# Reading a tyrosine-rich site on an NlpC/P60 protein

A tyrosine sits on a loop of this target, offering a binder both an aromatic ring to lean against and a hydroxyl for hydrogen bonding. Around it lie more tyrosines and several charged side chains. The target is an NlpC/P60 domain-containing protein from Bacteroidota, and the design is an 81-residue helical minibinder. All structures and binding effects here are model predictions, so experiments might tell a different story.

Target sequence: MLIKLSSFAFLLLFSSNCFQANNYVPEAVTVIEADLDSICRTEVISFAKDYLGTTYKYAGISPAKGFDCSGFVHYVYKNFDIDLPRGSKEYKFLGAALEPEEFKVGDILVFYGYKDKKQIGHVGIICEANGMKSKFIHSSSGKAYGVTISDLDSEHYSRRFYKCIDVIQERK

Starting binder: SPFEGMSDGELVTYFRLQYLKRQLEEVGGDNMSEETRVMVAAAADLQEKLPAGDTDDIPDRAIKEFLQDMQEALNELRAQQ

The two are predicted to dock like this:
Amino acid sequence: MLIKLSSFAFLLLFSSNCFQANNYVPEAVTVIEADLDSICRTEVISFAKDYLGTTYKYAGISPAKGFDCSGFVHYVYKNFDIDLPRGSKEYKFLGAALEPEEFKVGDILVFYGYKDKKQIGHVGIICEANGMKSKFIHSSSGKAYGVTISDLDSEHYSRRFYKCIDVIQERK
Amino acid sequence: SPFEGMSDGELVTYFRLQYLKRQLEEVGGDNMSEETRVMVAAAADLQEKLPAGDTDDIPDRAIKEFLQDMQEALNELRAQQ
């Protein structure tokens, strides 16, 4: 493998390359493509982590003013030319639910509301994949009141878990 | 009634959102920034959530800050008139 790139040069070269070619490819090229997918997922989380500590803001969509949960996810993925819903409610029917063994860095966790299990109330991005023991980065309206990393297997998030979706491989 | 079961505080919030949303639309018109248009849409969403009881991931602190942001946006638009 492959091209050695600085972090900044890699972002410029690979931010749009989260999009994968749909042409028929040989097996050796398929292996290279799988490695680039992992690099893309790593770069998504590296970008997201630059905003740790950014304040929570209802309807917030920028680091200058702050983020709500879906505003943060939208902002992160917009940097990689992936268009995601602005509102958390729209995630209810977005994508196919993954099994825990399929969770990857960059996948979106979708959660029910605190009190109302009929509605989607929260979203976040897996930053360490380990099935239902994964960690995720998100803008939380809780004690952190901003962008933080939380555990999926905590009582609070495990009981609210709805699904996990892959927005990188399912792109276009 | 869509307001049945709402607390006094929720009713005050609902009608403050309505007032500020209408003022931003009237004063801004077609010249509203994209940020202000997003804010107006978010205010409408919050007005739907309040009577439905669908605000449990939106703490009172965040709603108060949002109302302050709306007021500040309105003050800026008025200063430009």
């Amino acid at each position: 493998m492959l091209i050695k790139l600085s972090s900044f040069a890699f972002l410029l070269l690979f931010s749009s390359n989260c999009f994968q070619a749909n042409n028929y490819v040989p097996e050796a090229v398929t292996v290279i493509e799988a490695d680039l997918d992992s690099i893309c997922r790593t770069e998504v989380i590296s970008f997201a982590k630059d905003y740790l500590g950014t304040t929570y803001k209802y309807a917030g969509i920028s680091p200058a003013k702050g983020f709500d949960c879906s505003g943060f996810v939208h902002y992160v993925y917009k940097n990689f030319d992936i268009d995601l819903p602005r509102g958390s409610k729209e995630y209810k029917f977005l994508g196919a639910a993954l099994e825990p063994e399929e969770f990857k860095v960059g996948d979106i966790l979708v959660f029910y509301g605190y009190k109302d299990k009929k509605q989607i109330g929260h979203v976040g991005i897996i930053c360490e994949a380990n099935g239902m023991k994964s960690k995720f980065i998100h803008s939380s309206s809780g004690k952190a009141y901003g962008v933080t990393i939380s555990d999926l297997d905590s009582e609070h998030y495990s009981r609210r878990f709805y699904k996990c979706i892959d927005v990188i491989q399912e792109r276009k | 009634s869509p307001f049945e079961g709402m607390s006094d505080g929720e009713l005050v919030t609902y009608f403050r959102l309505q007032y500020l949303k209408r003022q931003l639309e009237e004063v801004g018109g077609d010249n509203m920034s994209e940020e202000t248009r997003v804010m107006v849409a978010a205010a409408a969403d919050l007005q739907e959530k309040l009577p439905a009881g669908d605000t449990d991931d939106i703490p009172d602190r965040a709603i108060k800050e949002f109302l302050q942001d709306m007021q500040e946006a309105l003050n800026e638009l008025r200063a430009q008139q």

That tyrosine is target Y58. The binder faces the site with its second and third helices and the loop between them. Each variant is compared with the parent sequence, meaning the best design up to that point.

## V38I/A62I

Q: Binder V38, in helix 2, has no lasting contact with the target, while A62, in helix 3, rests against target Y56. What happens when both become isoleucine?

A: Predicted binding is far weaker, and the variant has no reliable placement on the target. A branched side chain may not fit where the alanine's methyl sits, though either change could be responsible.

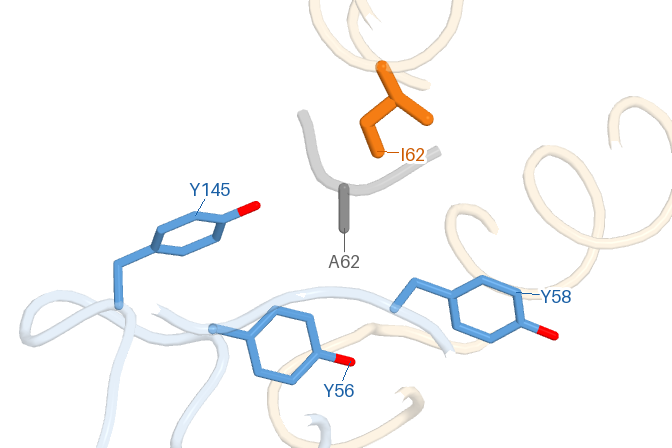
A62I laid onto the parent's pose near target Y56, Y58 and Y145, with the old side chain gray, the new one orange and target residues blue. Only one of the repeated predictions is pictured each time, with dashes for its possible hydrogen bonds; the text counts only contacts that most of the models share.

## D57A/A62Y

Q: Binder D57, in the loop, touches target G121, hydrogen-bonds through its backbone to S141 and forms a salt bridge with R160. How does D57A fare with a tyrosine replacing A62, beside target Y56?

A: The pair is predicted to destabilize the complex severely, leaving its geometry uncertain. Alanine cannot form the salt bridge, and a ring at 62 may crowd the interface.

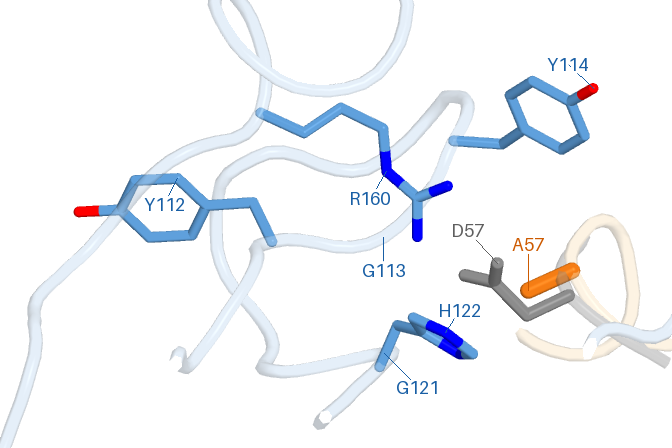
D57A laid onto the parent's pose, with target Y114, G121, H122 and R160.

## V38F/A62V

Q: What if binder V38, which lacks a regular partner, becomes phenylalanine, and A62, against target Y56, becomes valine?

A: This variant is predicted to bind much more weakly, with no dependable docking arrangement. Even valine may be too big at 62, but the new ring at 38 clouds that reading.

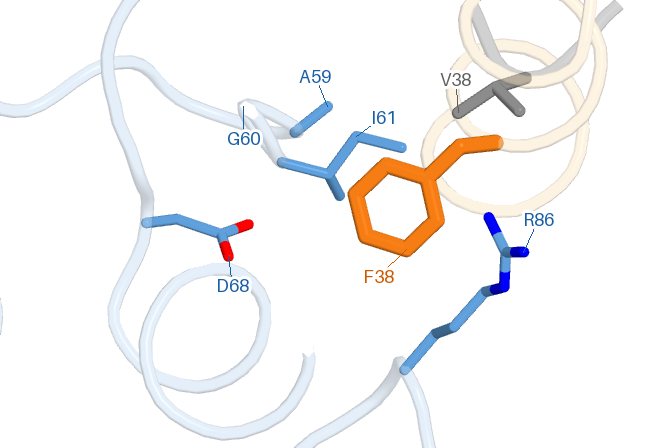
V38F near target A59, I61, D68 and R86.

## R61P/E65R

Q: Binder R61 and E65 both lie against target Y145, and E65 also hydrogen-bonds to it. What do proline and arginine do here?

A: They are predicted to diminish binding. Binder P61 loses touch with the target, and R65 brings a positive charge close to target K57, which probably repels it. Binder A62 leaves target Y56, and D56 loses a bond to the target D116 backbone. Helix 2 gains contact with target Y58 and salt bridges to K89, apparently without making up the difference.

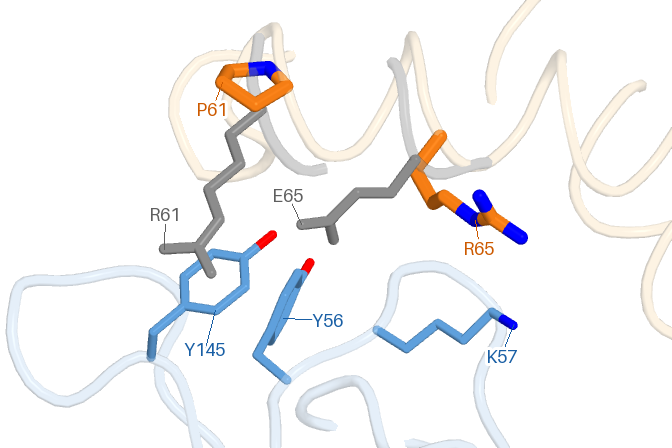
R61P/E65R beside target Y56, K57 and Y145.

## D56G/D57S

Q: Binder D56 nestles against target G113, Y114 and K115 and hydrogen-bonds to the backbone of Y114, K115 and D116. Its neighbor D57 pairs with target R160. What follows when both acids go?

A: Predicted binding is weaker. Binder G56 only grazes target K115, while S57 keeps the backbone bond to target S141 but loses the salt bridge. Binder D69 moves against target K57 and E35 eases off target K65. The carboxylates likely help anchor the loop.

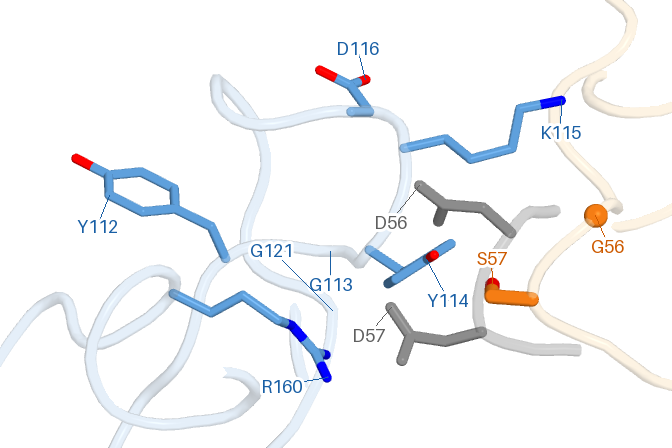
D56G/D57S with target G113, Y114, K115, D116 and R160.

## A42G/D54N

Q: Binder A42 makes a backbone hydrogen bond to target Y58, and D54, in the loop, touches target Q119. What is the effect of glycine and asparagine?

A: The variant is predicted to bind more tightly and becomes the parent sequence. Binder G42 keeps its bond, and N54 now touches and hydrogen-bonds to target D116, an acid that suits a neutral amide better than another carboxylate. Binder V38 reaches target A59, D45 hydrogen-bonds to target Y58, and D69 settles against target K57. Losing the methyl may let helix 2 sit closer, though neither change is tested alone.

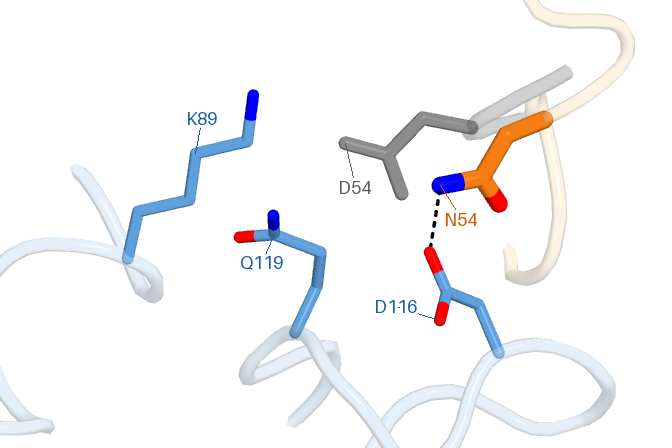
D54N with target K89, D116 and Q119.

## A62G/F66Y

Q: Binder A62 meets target Y56, and F66 covers target Y58 and A59. What comes of removing a methyl from one and adding a hydroxyl to the other?

A: Predicted binding drops sharply, and no trustworthy complex emerges. Glycine gives up the methyl contact and can loosen a helix, while the hydroxyl may lack room or a partner. Position 62 may need a close fit, with smaller no safer than larger.

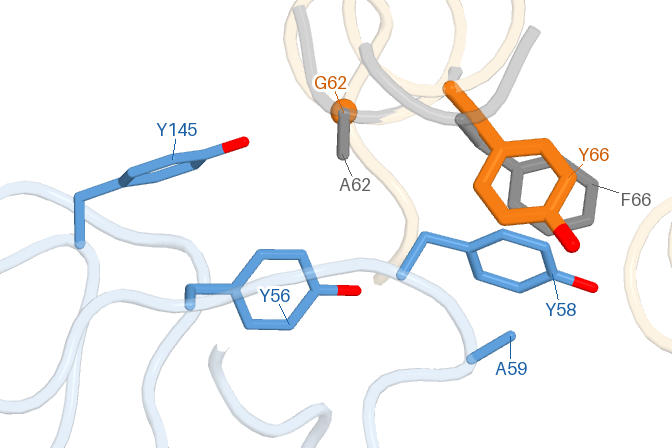
A62G/F66Y with target Y56, Y58, A59 and Y145.

## E48D/E65Y

Q: Binder E48 just brushes target K89, while E65 lies along target Y145 and hydrogen-bonds to it. How do aspartate and tyrosine compare?

A: They are predicted to destabilize the complex. Binder D48 falls out of contact, Y65 only skims target Y145, and D69 sits less snugly against target K57. The new ring seems a poor substitute for glutamate's hydrogen bond.

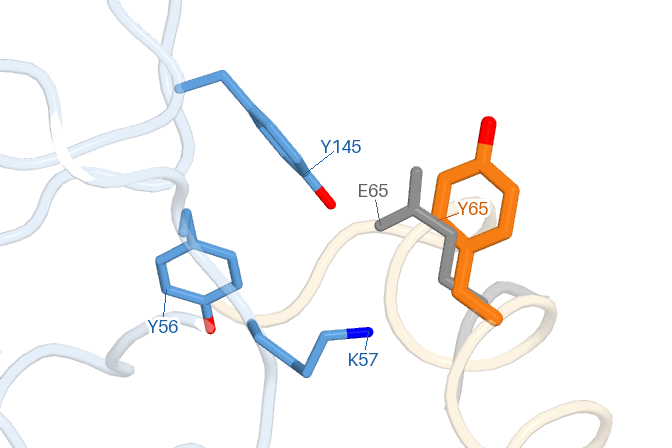
E65Y near target Y56, K57 and Y145.

## D45N/F66M

Q: Binder D45 hydrogen-bonds to target Y58 and forms a salt bridge with K89. What happens if it turns neutral while F66, over target Y58 and A59, becomes methionine?

A: Binding is predicted to be much weaker. Binder N45 keeps the hydrogen bond but loses the salt bridge, and M66 reaches target Y58 but not A59. Binder D69 also loosens against target K57. Both the missing charge and the missing ring plausibly matter.

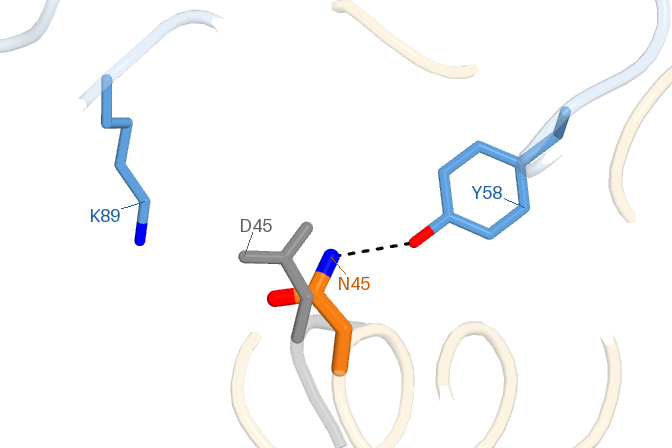
D45N with target Y58 and K89.

## E35L/D57E

Q: Binder E35 lies against target K65 in a salt bridge, and D57 engages target Y114, G121, S141 and R160. What do leucine and a longer acid bring?

A: A large loss in predicted binding. Binder L35 finds no partner, whereas E57 retains the aspartate's contacts. That points toward the lost bridge to target K65, although a subtler cost at 57 remains possible.

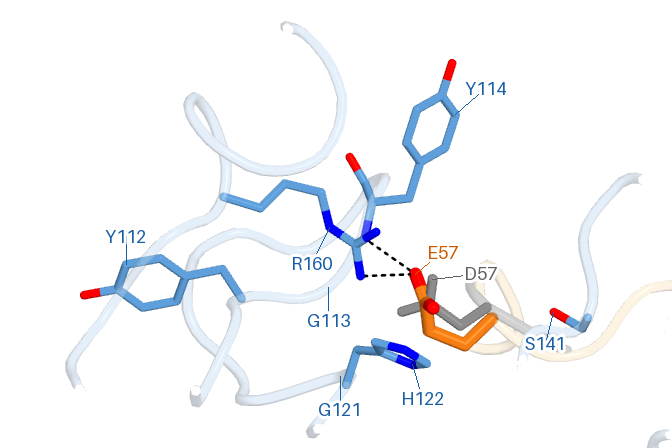
D57E with target Y114, G121, S141 and R160.

## D57A/I58Y

Q: Binder D57 pairs with target R160, and binder I58 leans on target Y58. How does the loop respond to alanine and tyrosine?

A: The variant is predicted to bind more weakly. The binder's new tyrosine still meets target Y58, but A57 keeps only the backbone bond to target S141. Binder D56 also loses its bond to the target D116 backbone. Removing the acid is the likelier cause.

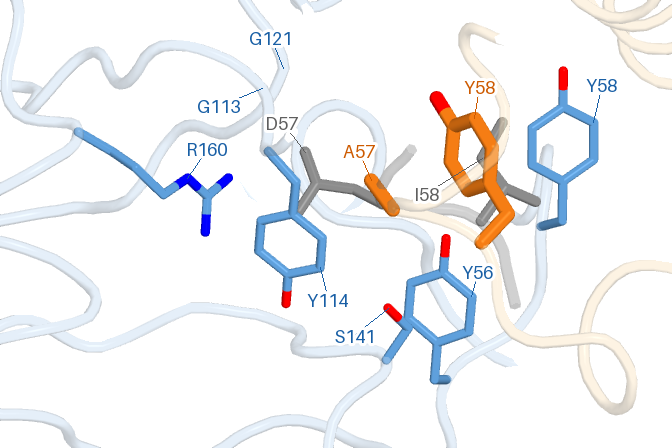
D57A/I58Y with target Y58, Y114, S141 and R160.

## R16K/Q47M

Q: Neither binder R16, in helix 1, nor Q47, in helix 2, is in sustained contact with the target. What do lysine and methionine do there?

A: They are predicted to boost binding, and both carry forward into the parent sequence. Neither new residue engages the target, so the contacts do not explain the gain. An effect on the binder's own fold is one possibility.

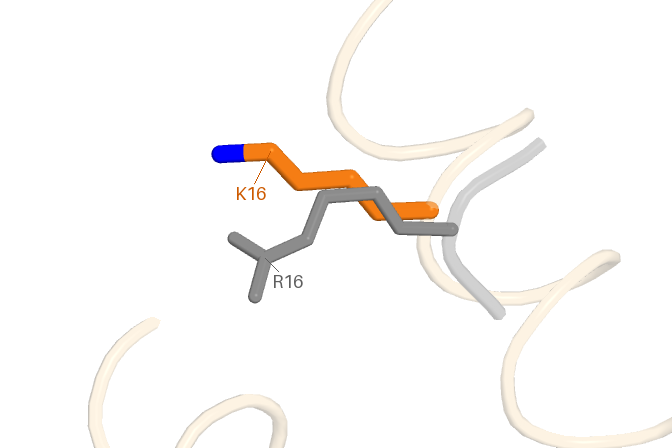
R16K, with no target residue close enough to be drawn.

## L46I/F66L

Q: Binder L46 and F66 both press against target Y58, and F66 also reaches A59. What happens with isoleucine and leucine in their places?

A: Predicted binding is far weaker. Both still touch target Y58, but L66 misses target A59, and backbone hydrogen bonds vanish from binder G42 to target Y58 and from binder A62 to target Y145. Side-chain shape probably helps set how the helices sit.

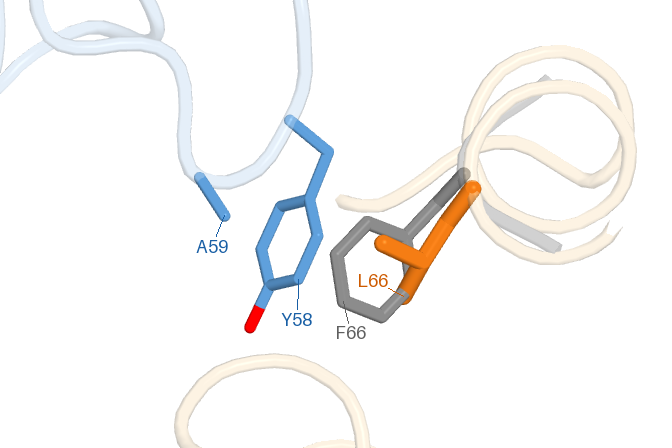
F66L with target Y58 and A59.

## D56N/A62K

Q: Binder D56 touches target G113 and hydrogen-bonds to the Y114 backbone. Binder A62 rests on target Y56, with a backbone bond to Y145. How do asparagine and lysine fare?

A: They are predicted to diminish binding greatly, and the binder cannot be placed with confidence. Lysine may not fit between the tyrosines, and an amide may hold the target backbone less firmly than a carboxylate.

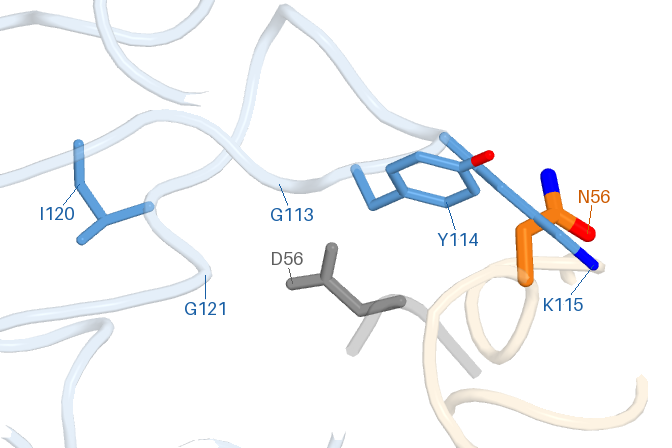
D56N laid onto the parent's pose, with target G113, Y114 and K115.

## E48K/R61Q

Q: Binder E48 sits at the edge of contact with target K89, and R61 lies against target Y145. What results from lysine and glutamine?

A: The complex is predicted to be less stable. Binder K48 has no partner, and Q61 still touches target Y145, so the contacts explain little. Reversing the charge near target K89 could hurt, as could losing arginine's positive charge beside an aromatic ring.

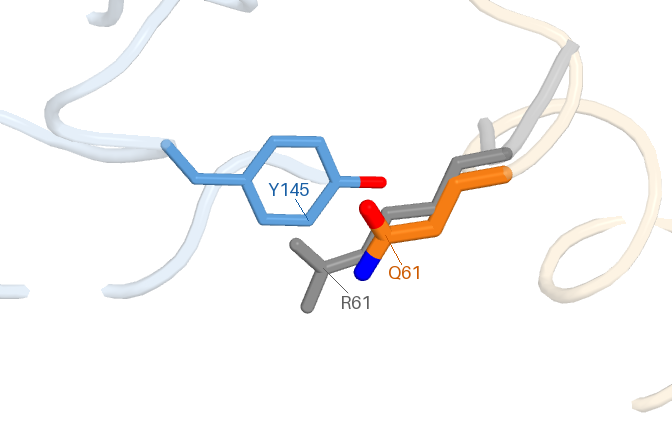
R61Q beside target Y145.

## D57E/D69T

Q: Binder D57 bonds to target S141 and R160, and D69 forms a salt bridge with target K57. What is the outcome with glutamate and threonine?

A: Predicted binding is weaker. Binder T69 hardly reaches target K57. Binder E57 keeps its bonds and adds contacts with target G113, Y114 and G121, while binder E34 pairs with target R86. The lost bridge at 69 is the clearest suspect, though D57E again accompanies a decline.

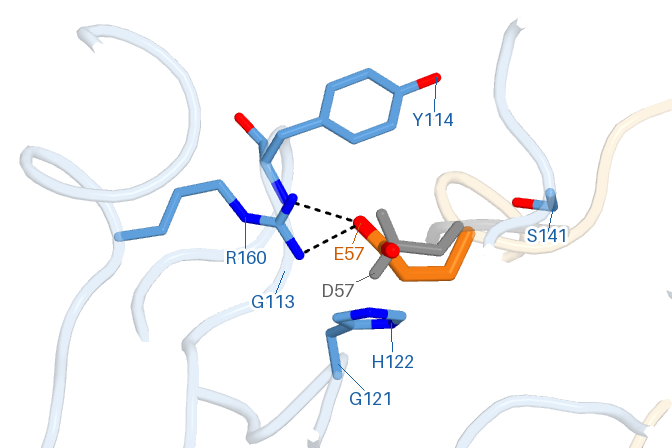
D57E with target G113, Y114, G121, S141 and R160.

## R61V/D69E

Q: Binder R61 contacts target Y145, and D69 pairs with target K57. What if the first becomes valine and the second grows by one carbon?

A: The variant is predicted to bind far more weakly. Binder V61 still touches target Y145, but A62 loses its backbone bond to that tyrosine and E65 no longer lies against it. Binder E69 switches to target K65, and D45 loses its bridge to target K89. The changes appear to shift the wider interface.

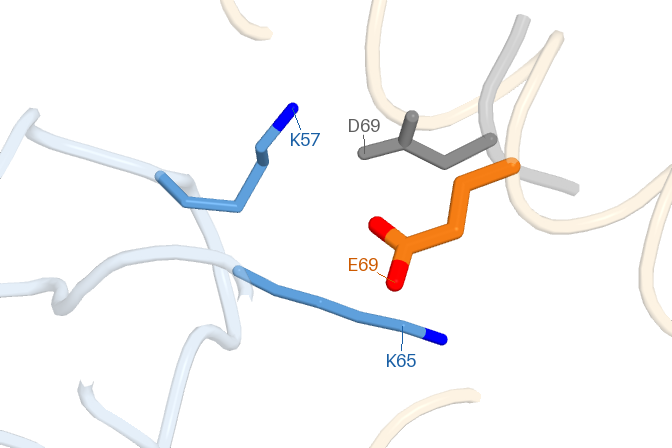
D69E with target K57 and K65.

## E48S/P59V

Q: Binder E48 lightly contacts target K89, and P59, at the end of the loop, rests on target S141. What do serine and valine do?

A: They are predicted to destabilize the complex heavily, with no convincing bound arrangement. Proline's rigid ring may shape the turn into helix 3, although E48S could contribute.

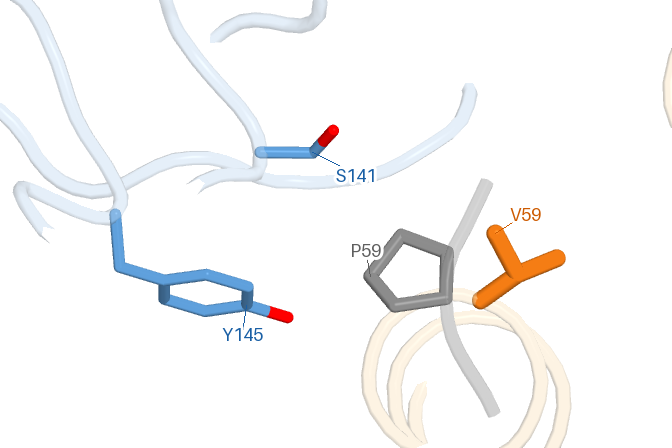
P59V laid onto the parent's pose, with target S141 and Y145.

## What this target wants

The best design carries R16K/A42G/Q47M/D54N. It is predicted to bind far more tightly than the starting binder, with a confidently modelled interface.

Final binder: SPFEGMSDGELVTYFKLQYLKRQLEEVGGDNMSEETRVMVAGAADLMEKLPAGNTDDIPDRAIKEFLQDMQEALNELRAQQ

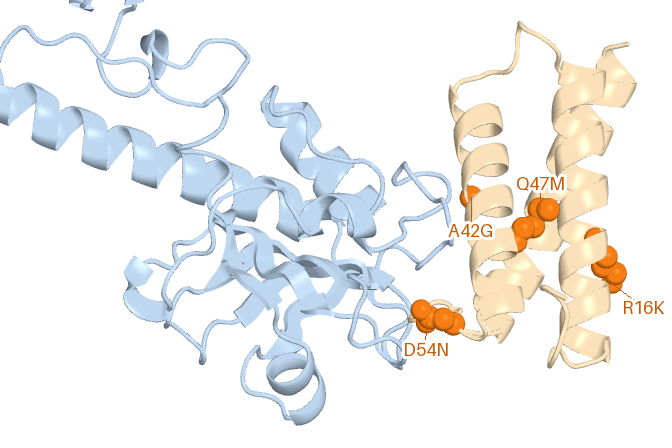
The final complex, with the target pale blue, the binder pale orange and side chains that differ from the start as orange spheres.

Because every variant pairs two changes, preferences at single positions are inferences. Around target Y58, the predictions favor close nonpolar packing from binder L46, I58 and F66, with hydrogen bonds from the G42 backbone and D45. Binder V38 extends this patch to target A59 and I61. Against target Y56 and Y145 they favor alanine at binder position 62, flanked by R61 and E65.

The target's positive charges call for acids in these models: binder E35 for target K65, D45 for K89, D57 for R160 and D69 for K57. In the binder loop, the favored set is neutral N54 facing target D116, D56 holding the target Y114 backbone, and rigid P59 on target S141.

The predictions argue against replacing binder A62 or F66, since every variant that does so suffers a large loss. They also disfavor removing the paired acids, lengthening the one at 69, or placing a positive charge beside target K57.